Side-chain changes in a nanobody against a Moraxellaceae DNA packaging protein

The target was a DNA packaging protein from Moraxellaceae.

Target sequence: MISPEITLDEVKKSLAITHTANDDYILSLIPTAIQHVEDDIDRPLNDAICLTADGETKLPLRQAILMMVGTLYDQRTSQQVERIYDNPAYARLTAKYRRMGV

Starting nanobody, numbered sequentially along the chain: DVQLVESGGGLVQPGGSLRLSCAYSGSGIYVYRVDWYRQAPGKERELVAGIRRNDGGGADSTNYADSVKGRFTISRDSAKNTVYLQMNSLKPEDTAVYYCNALIIVSRSVRYYWGQGTQVTVSS

Co-folded model of the target and the binder:
Amino acid sequence: MISPEITLDEVKKSLAITHTANDDYILSLIPTAIQHVEDDIDRPLNDAICLTADGETKLPLRQAILMMVGTLYDQRTSQQVERIYDNPAYARLTAKYRRMGV
Amino acid sequence: DVQLVESGGGLVQPGGSLRLSCAYSGSGIYVYRVDWYRQAPGKERELVAGIRRNDGGGADSTNYADSVKGRFTISRDSAKNTVYLQMNSLKPEDTAVYYCNALIIVSRSVRYYWGQGTQVTVSS
Repeated sequence: MISPEITLDEVKKSLAITHTANDDYILSLIPTAIQHVEDDIDRPLNDAICLTADGETKLPLRQAILMMVGTLYDQRTSQQVERIYDNPAYARLTAKYRRMGV
Repeated sequence: DVQLVESGGGLVQPGGSLRLSCAYSGSGIYVYRVDWYRQAPGKERELVAGIRRNDGGGADSTNYADSVKGRFTISRDSAKNTVYLQMNSLKPEDTAVYYCNALIIVSRSVRYYWGQGTQVTVSS
């Protein structure tokens, strides 16, 4: 069973990156971004509530991952991932999936 | 092709021990995280323990479900491409099929992979 895939190409499209100079670095950010989103909602993304019937990551969570990669990429010399938490769009994308009381 | 294969399950008496193995293989893979899940008949699959790489080159980070803390230990042997779950002080409620699940970078993408499961039965 193979469940949700995030590709380098879709990340690059989301960030409007057309060159290949940082491909390995961007690819390495994807699992880190996934971990951040999972920590923010206090549940793993392979949880059934996070998946469509076809086993794909639900679109709001997919978009949250892409936003997190973008934040990490923009700050590759910075340690301030906290800027995404000032963005109300990120909060709206993740709110439905947060585990209550944890 | 990426594969995860669990082994080490079996029948054991209460208080006994087992060590499960999750062997992973595939060309050009980077295994970022491995979790152990378990599922008893008629119950939902639940997270048991996880281990993930630390980007700073330090020790891996681990986490455990409350029901297994102090009894189960997860570890990784990178030379053997294997993650272990050492299960001590086993109880009948630990009876389940145990699955490994891995978050893997491969072929310029990131996805989860599941193993086929291994049965653990704890009974008198």

All structures and binding outcomes described here were computed rather than measured.

(1) The first design combined I105V and S107G in the binder's CDR3 loop. I105 had rested against target L27 and P31, while S107 had no stable contact. The pair likely made the binder tighter than the starting design, and the result became the baseline. V105 kept the same partners, G107 grazed target L27, and binder D55 gained a hydrogen bond to target T32, suggesting a subtle resettling of the interface.

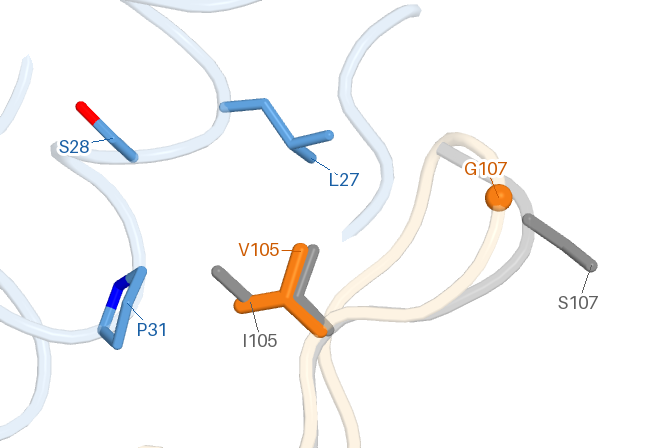
I105V and S107G, with old side chains in gray, new ones in orange, and target L27, S28 and P31 in blue. These views use one predicted model apiece and draw its polar contacts as dashes; the discussion ignores those that don't recur across predictions.

(2) Y32L and V110L altered residues touching target P31; V110 also contacted target I30 and paired with the backbone of I6. This design was predicted to bind far more weakly than the baseline. It could not be placed reliably on the target, so contacts offered no explanation.

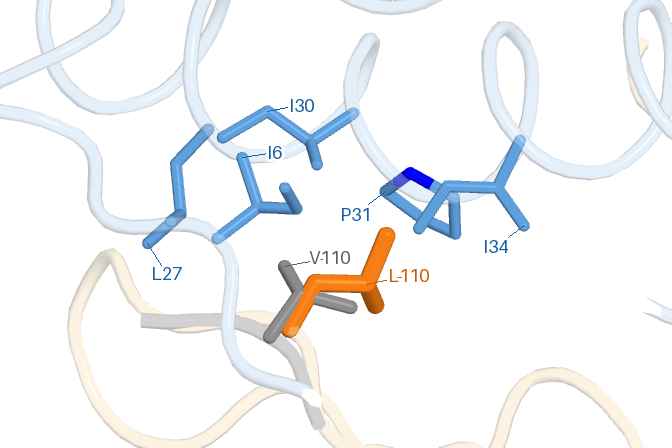
V110L, superimposed on the baseline pose, near target I6, L27, I30, P31 and I34.

(3) R33K and R111P replaced arginines that formed salt bridges with target E38 and E5, respectively; R33 also hydrogen-bonded to target Q35. The computed outcome was a decline in binding. K33 kept its bridge but lost the hydrogen bond, and P111 touched E5 without pairing charges. Either loss may have contributed.

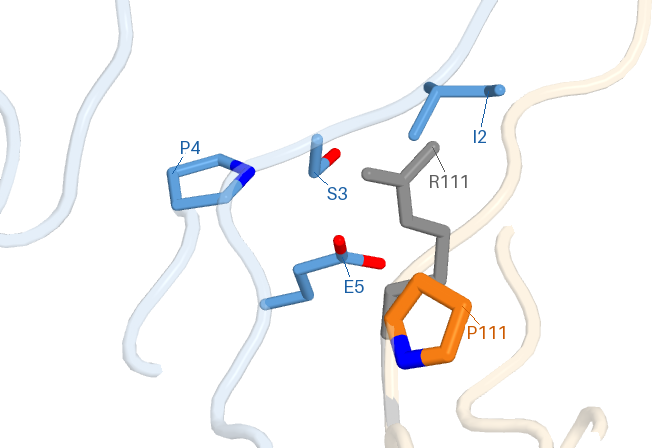
R111P beside target I2, S3, P4 and E5.

(4) D55N, V110F and Y112W came together. D55 had bonded to target T32, V110 lay against target I30 and P31, and Y112 engaged target S3, P4, E38 and N46. In the model, these changes disfavored binding. N55 kept its bond and F110 additionally reached target L27, but W112 retained only S3. Binder V105 lost its packing, suggesting that the larger rings displaced the loop.

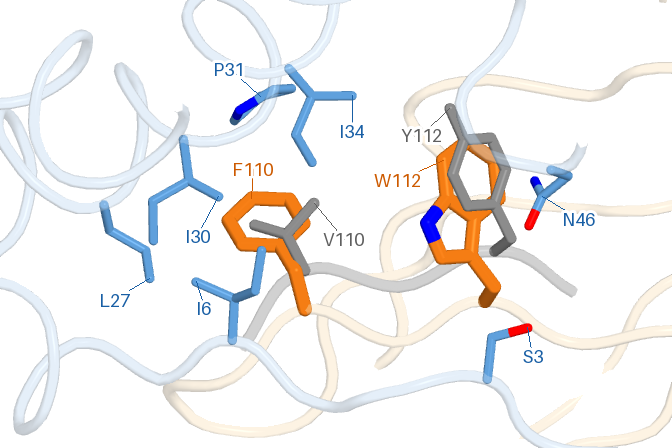
V110F and Y112W among target S3, L27, I30, P31 and N46.

(5) The next changes were V105D, R108F and S109A. V105 had touched target L27 and P31, R108 contacted target L8 and formed salt bridges with D9 and D23, and S109 hydrogen-bonded to target E5. Relative to the baseline, this design was expected to bind far worse. The bridges, the E5 bond and the P31 contact disappeared. Placing a charged aspartate against leucine plausibly added to the cost.

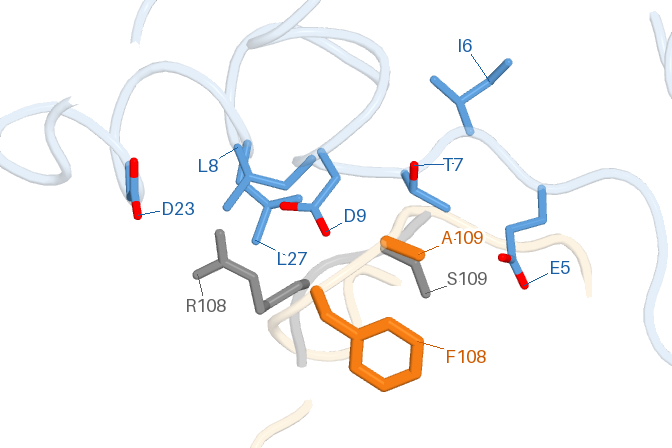
R108F and S109A near target E5, T7, L8, D9 and D23.

(6) R52L, D55H and R108L replaced the binder's partners for target Q35, T32 and the D9/D23 pair, respectively. Introducing them gave a large decline in predicted binding. L52 only brushed Q35, H55 had no lasting contact, and L108 held target L8 but formed no salt bridges. The lost polar interactions were a likely cause.

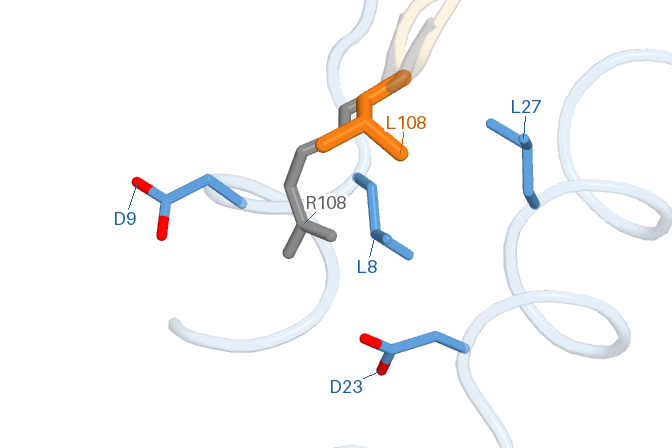
R108L with target L8, D9, D23 and L27.

(7) R52L, V105I and R108E altered contacts with target Q35, the L27/P31 patch and the D9/D23 pair, respectively. The set made the modelled binder looser than the baseline. I105 preserved its packing, but L52 scarcely reached Q35 and binder D55 lost its hydrogen bond. E108 put a negative charge near target D23, probably turning attraction into repulsion.

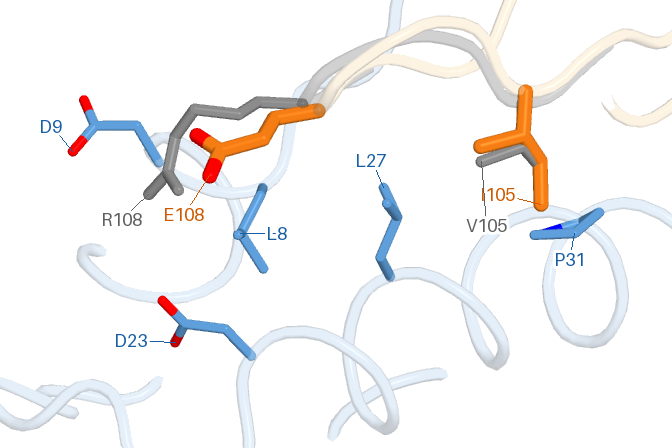
R108E and V105I near target D9, D23, L27 and P31.

(8) D55N and G107D changed a residue bonded to target T32 and a glycine that grazed target L27. On evaluation, the design was predicted to bind more weakly than the baseline. N55 kept the bond, D107 found no stable partner, and binder R108 lost its bridge to target D9. The new acid may have diverted the neighboring arginine.

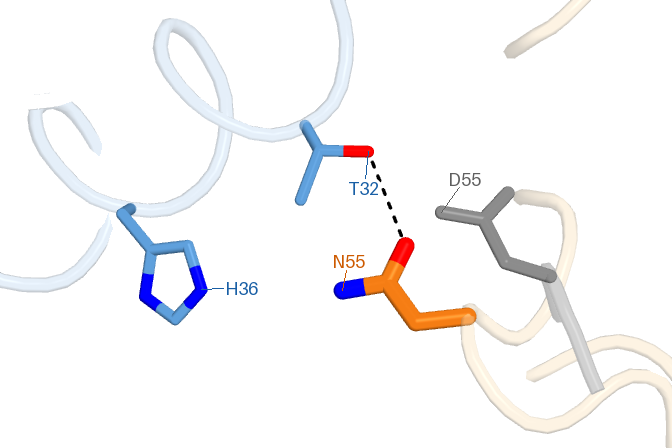
D55N beside target T32 and H36.

(9) L103S and V105I were made where L103 touched target P31 and I34, and V105 touched target L27 and P31. The outcome was a steep decline in computed binding. I105 kept its contacts, but S103 made none that lasted, and hydrogen bonds to target T32 and E38 were lost elsewhere. Serine was probably too small and polar to cover this hydrophobic patch.

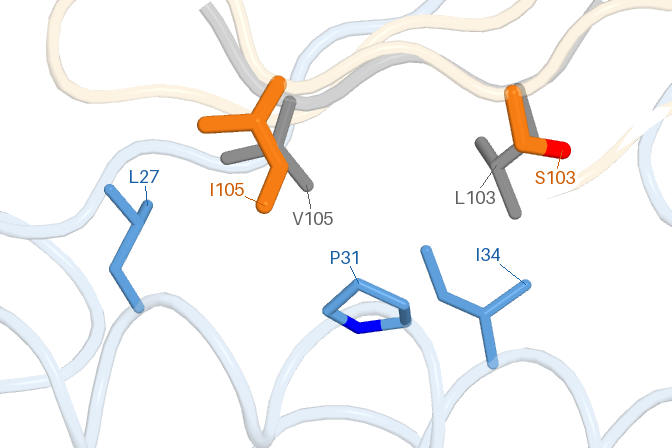
V105I and L103S with target L27, P31 and I34.

(10) D55T and L103F revisited the residues contacting target T32 and the P31/I34 patch. Together they strongly disfavored predicted binding. T55 only skimmed T32, F103 retained just I34, and binder V105 also lost P31. The ring may have fitted this surface less well than leucine, although the lost T32 bond could also have mattered.

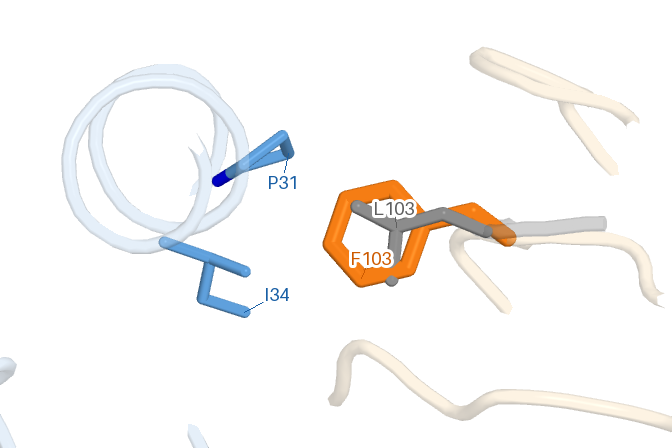
L103F with target P31 and I34.

(11) S109E and V110Y replaced a serine bonded to target E5 and the valine lying on target I30 and P31. Relative to the baseline, this design was expected to bind much worse. No dependable pose emerged, so repulsion from E5 and crowding by tyrosine remained conjectures.

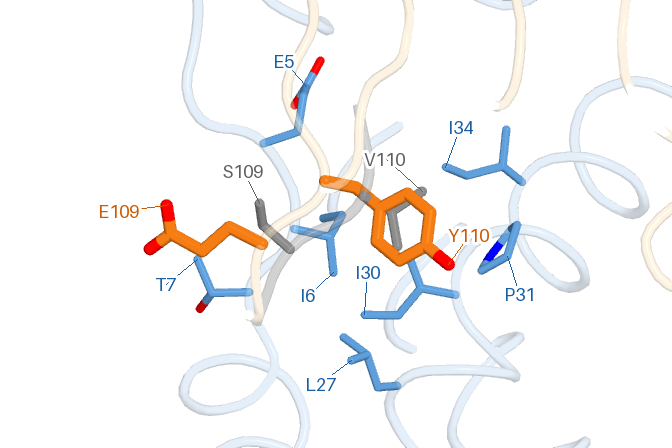
V110Y and S109E near target E5, T7, I30 and P31.

(12) R33N, R108L and R111K replaced arginines paired with target E38, D9/D23 and E5, respectively. Introducing them produced a large fall in modelled binding. All these salt bridges vanished, even with lysine's positive charge at 111. Hydrogen bonds from N33 to target Q35 and E38, and a new bridge from binder R52 to target D39, apparently could not compensate.

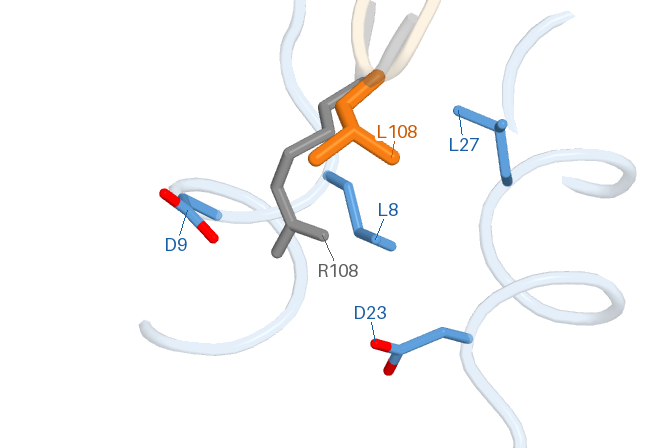
R108L near target L8, D9, D23 and L27.

(13) S109T, Y112S and Y113W followed. S109 had contacted target E5 and T7, Y112 engaged target S3, P4, E38 and N46, and Y113 grazed S3. These changes likely made the binder tighter in the prediction, and they entered the baseline. S112 hydrogen-bonded to the backbone of S3 and P4, T109 merely touched E5, and W113 brushed target I2. Closer backbone pairing, with new packing of binder Y37 against target N46, may have outweighed the lost contacts.

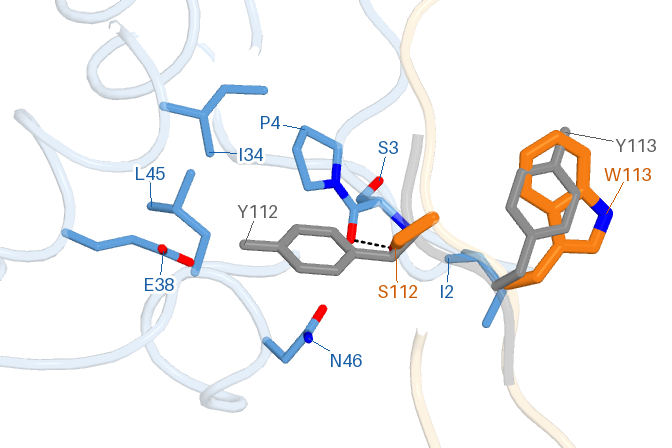
Y112S and Y113W among target I2, S3, P4, E38 and N46.

(14) R52G and D55K altered CDR2, where R52 leaned on target Q35 and D55 bonded to target T32. This design was computed to bind far more weakly than the baseline. G52 made no stable contact, K55 hardly reached T32, and binder Y37 and V105 lost target N46 and P31, respectively. CDR2 may therefore have steadied the wider interface.

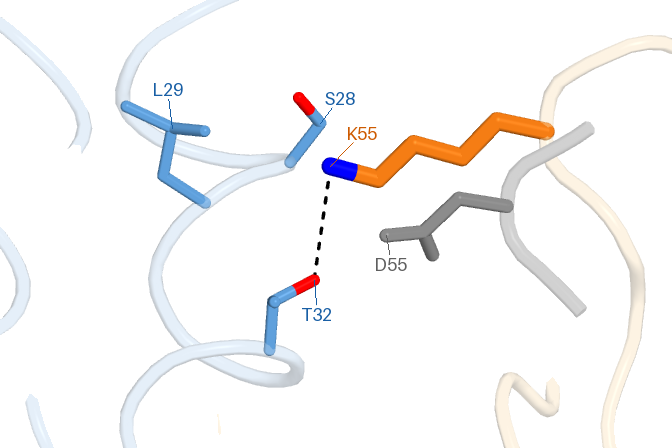
D55K beside target S28, L29 and T32.

(15) R33N and S112A were made where R33 engaged target Q35 and E38, and S112 bonded to target S3 and P4. The predicted outcome was a large decline in binding. N33 only grazed Q35, while A112 kept just the backbone bond to P4. Loss of the E38 salt bridge, also seen in design 12, was a plausible contributor.

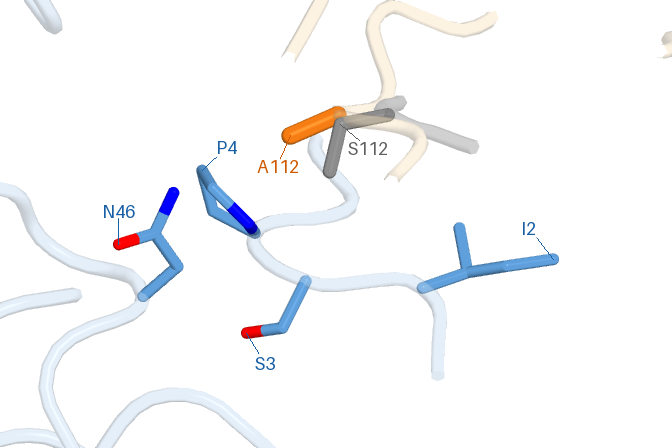
S112A near target I2, S3, P4 and N46.

(16) G107S, V110T and R111N changed residues that had grazed target L27, covered target I30 and P31, and touched target E5, respectively. In the model they strongly disfavored binding. The pose was too uncertain to assign contacts, though threonine's hydroxyl may have been poorly suited to valine's hydrophobic site.

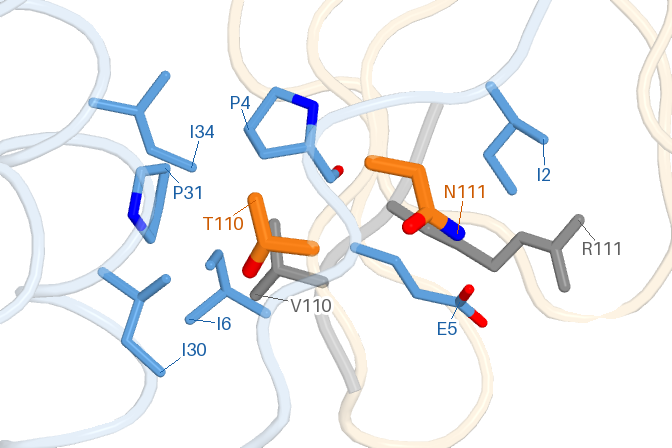
V110T and R111N with target E5, I6, I30 and P31.

(17) Y32H, R108Y and W113F replaced residues that touched target P31, bridged to target D9 and D23, and brushed target I2, respectively. Relative to the baseline, the design was predicted to bind far worse. H32 kept P31 and Y108 kept target L8, while F113 had no stable partner. The missing salt bridges were the likeliest explanation.

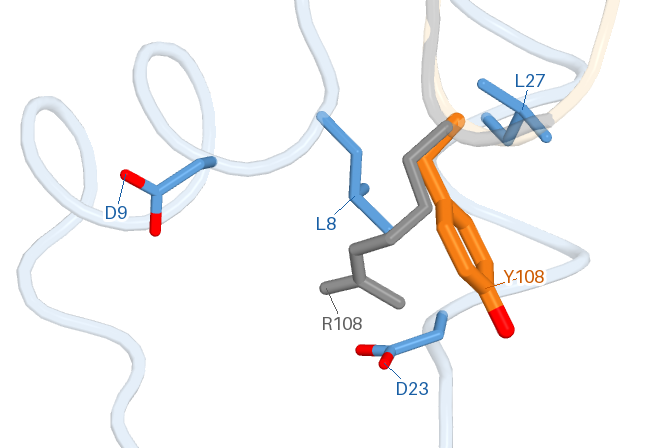
R108Y beside target L8, D9, D23 and L27.

(18) G107P and S112F replaced the glycine grazing target L27 and the serine bonded to target S3 and P4. Introducing them improved predicted binding, and both were kept. F112 bonded to S3 and P4 through its backbone and added packing against P4. Binder T109 gained hydrogen bonds to target E5 and I6, although R108 lost its packing on target L8. P107 made no lasting contact but may have stiffened the loop.

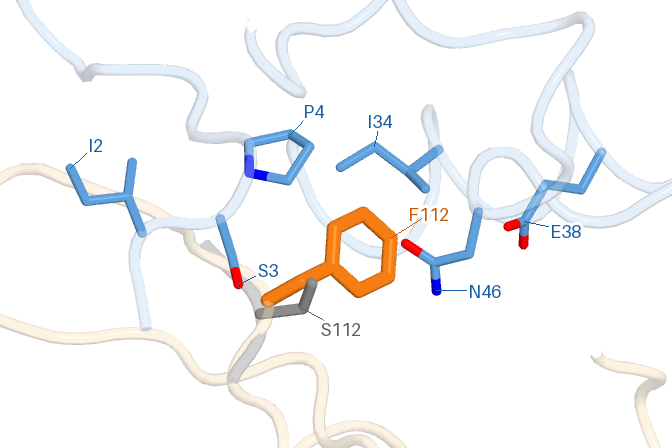
S112F among target I2, S3, P4, I34, E38 and N46.

Design 18 was the best overall and was predicted to bind far better than the starting nanobody, from which it differed by I105V, S107P, S109T, Y112F and Y113W.

Final sequence: DVQLVESGGGLVQPGGSLRLSCAYSGSGIYVYRVDWYRQAPGKERELVAGIRRNDGGGADSTNYADSVKGRFTISRDSAKNTVYLQMNSLKPEDTAVYYCNALIVVPRTVRFWWGQGTQVTVSS

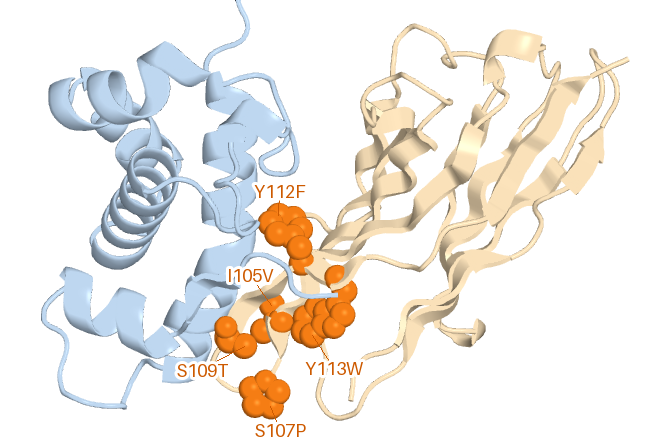
The final complex, with the target in pale blue, the binder in pale orange, and side chains differing from the start as orange spheres.

Because changes always came in groups, preferences at single positions remained inferences. The predictions favored a CDR3 whose backbone at 108, 110 and 112 paired with target L8, I6 and P4, while the moderately sized hydrophobic residues L103, V105 and V110 covered target L27, I30, P31 and I34. Around this core, they favored binder arginines at 33, 108 and 111 facing target E38, D9/D23 and E5, with binder R52 and D55 against target Q35 and T32. There was more latitude at binder 107, where glycine and proline both appeared in improved designs, and at 112, where serine and phenylalanine did; a small hydroxyl side chain suited 109. The predictions disfavored designs that replaced the arginines or D55, put acids at 105 or 107 through 109, or made 103 or 110 bulkier or more polar.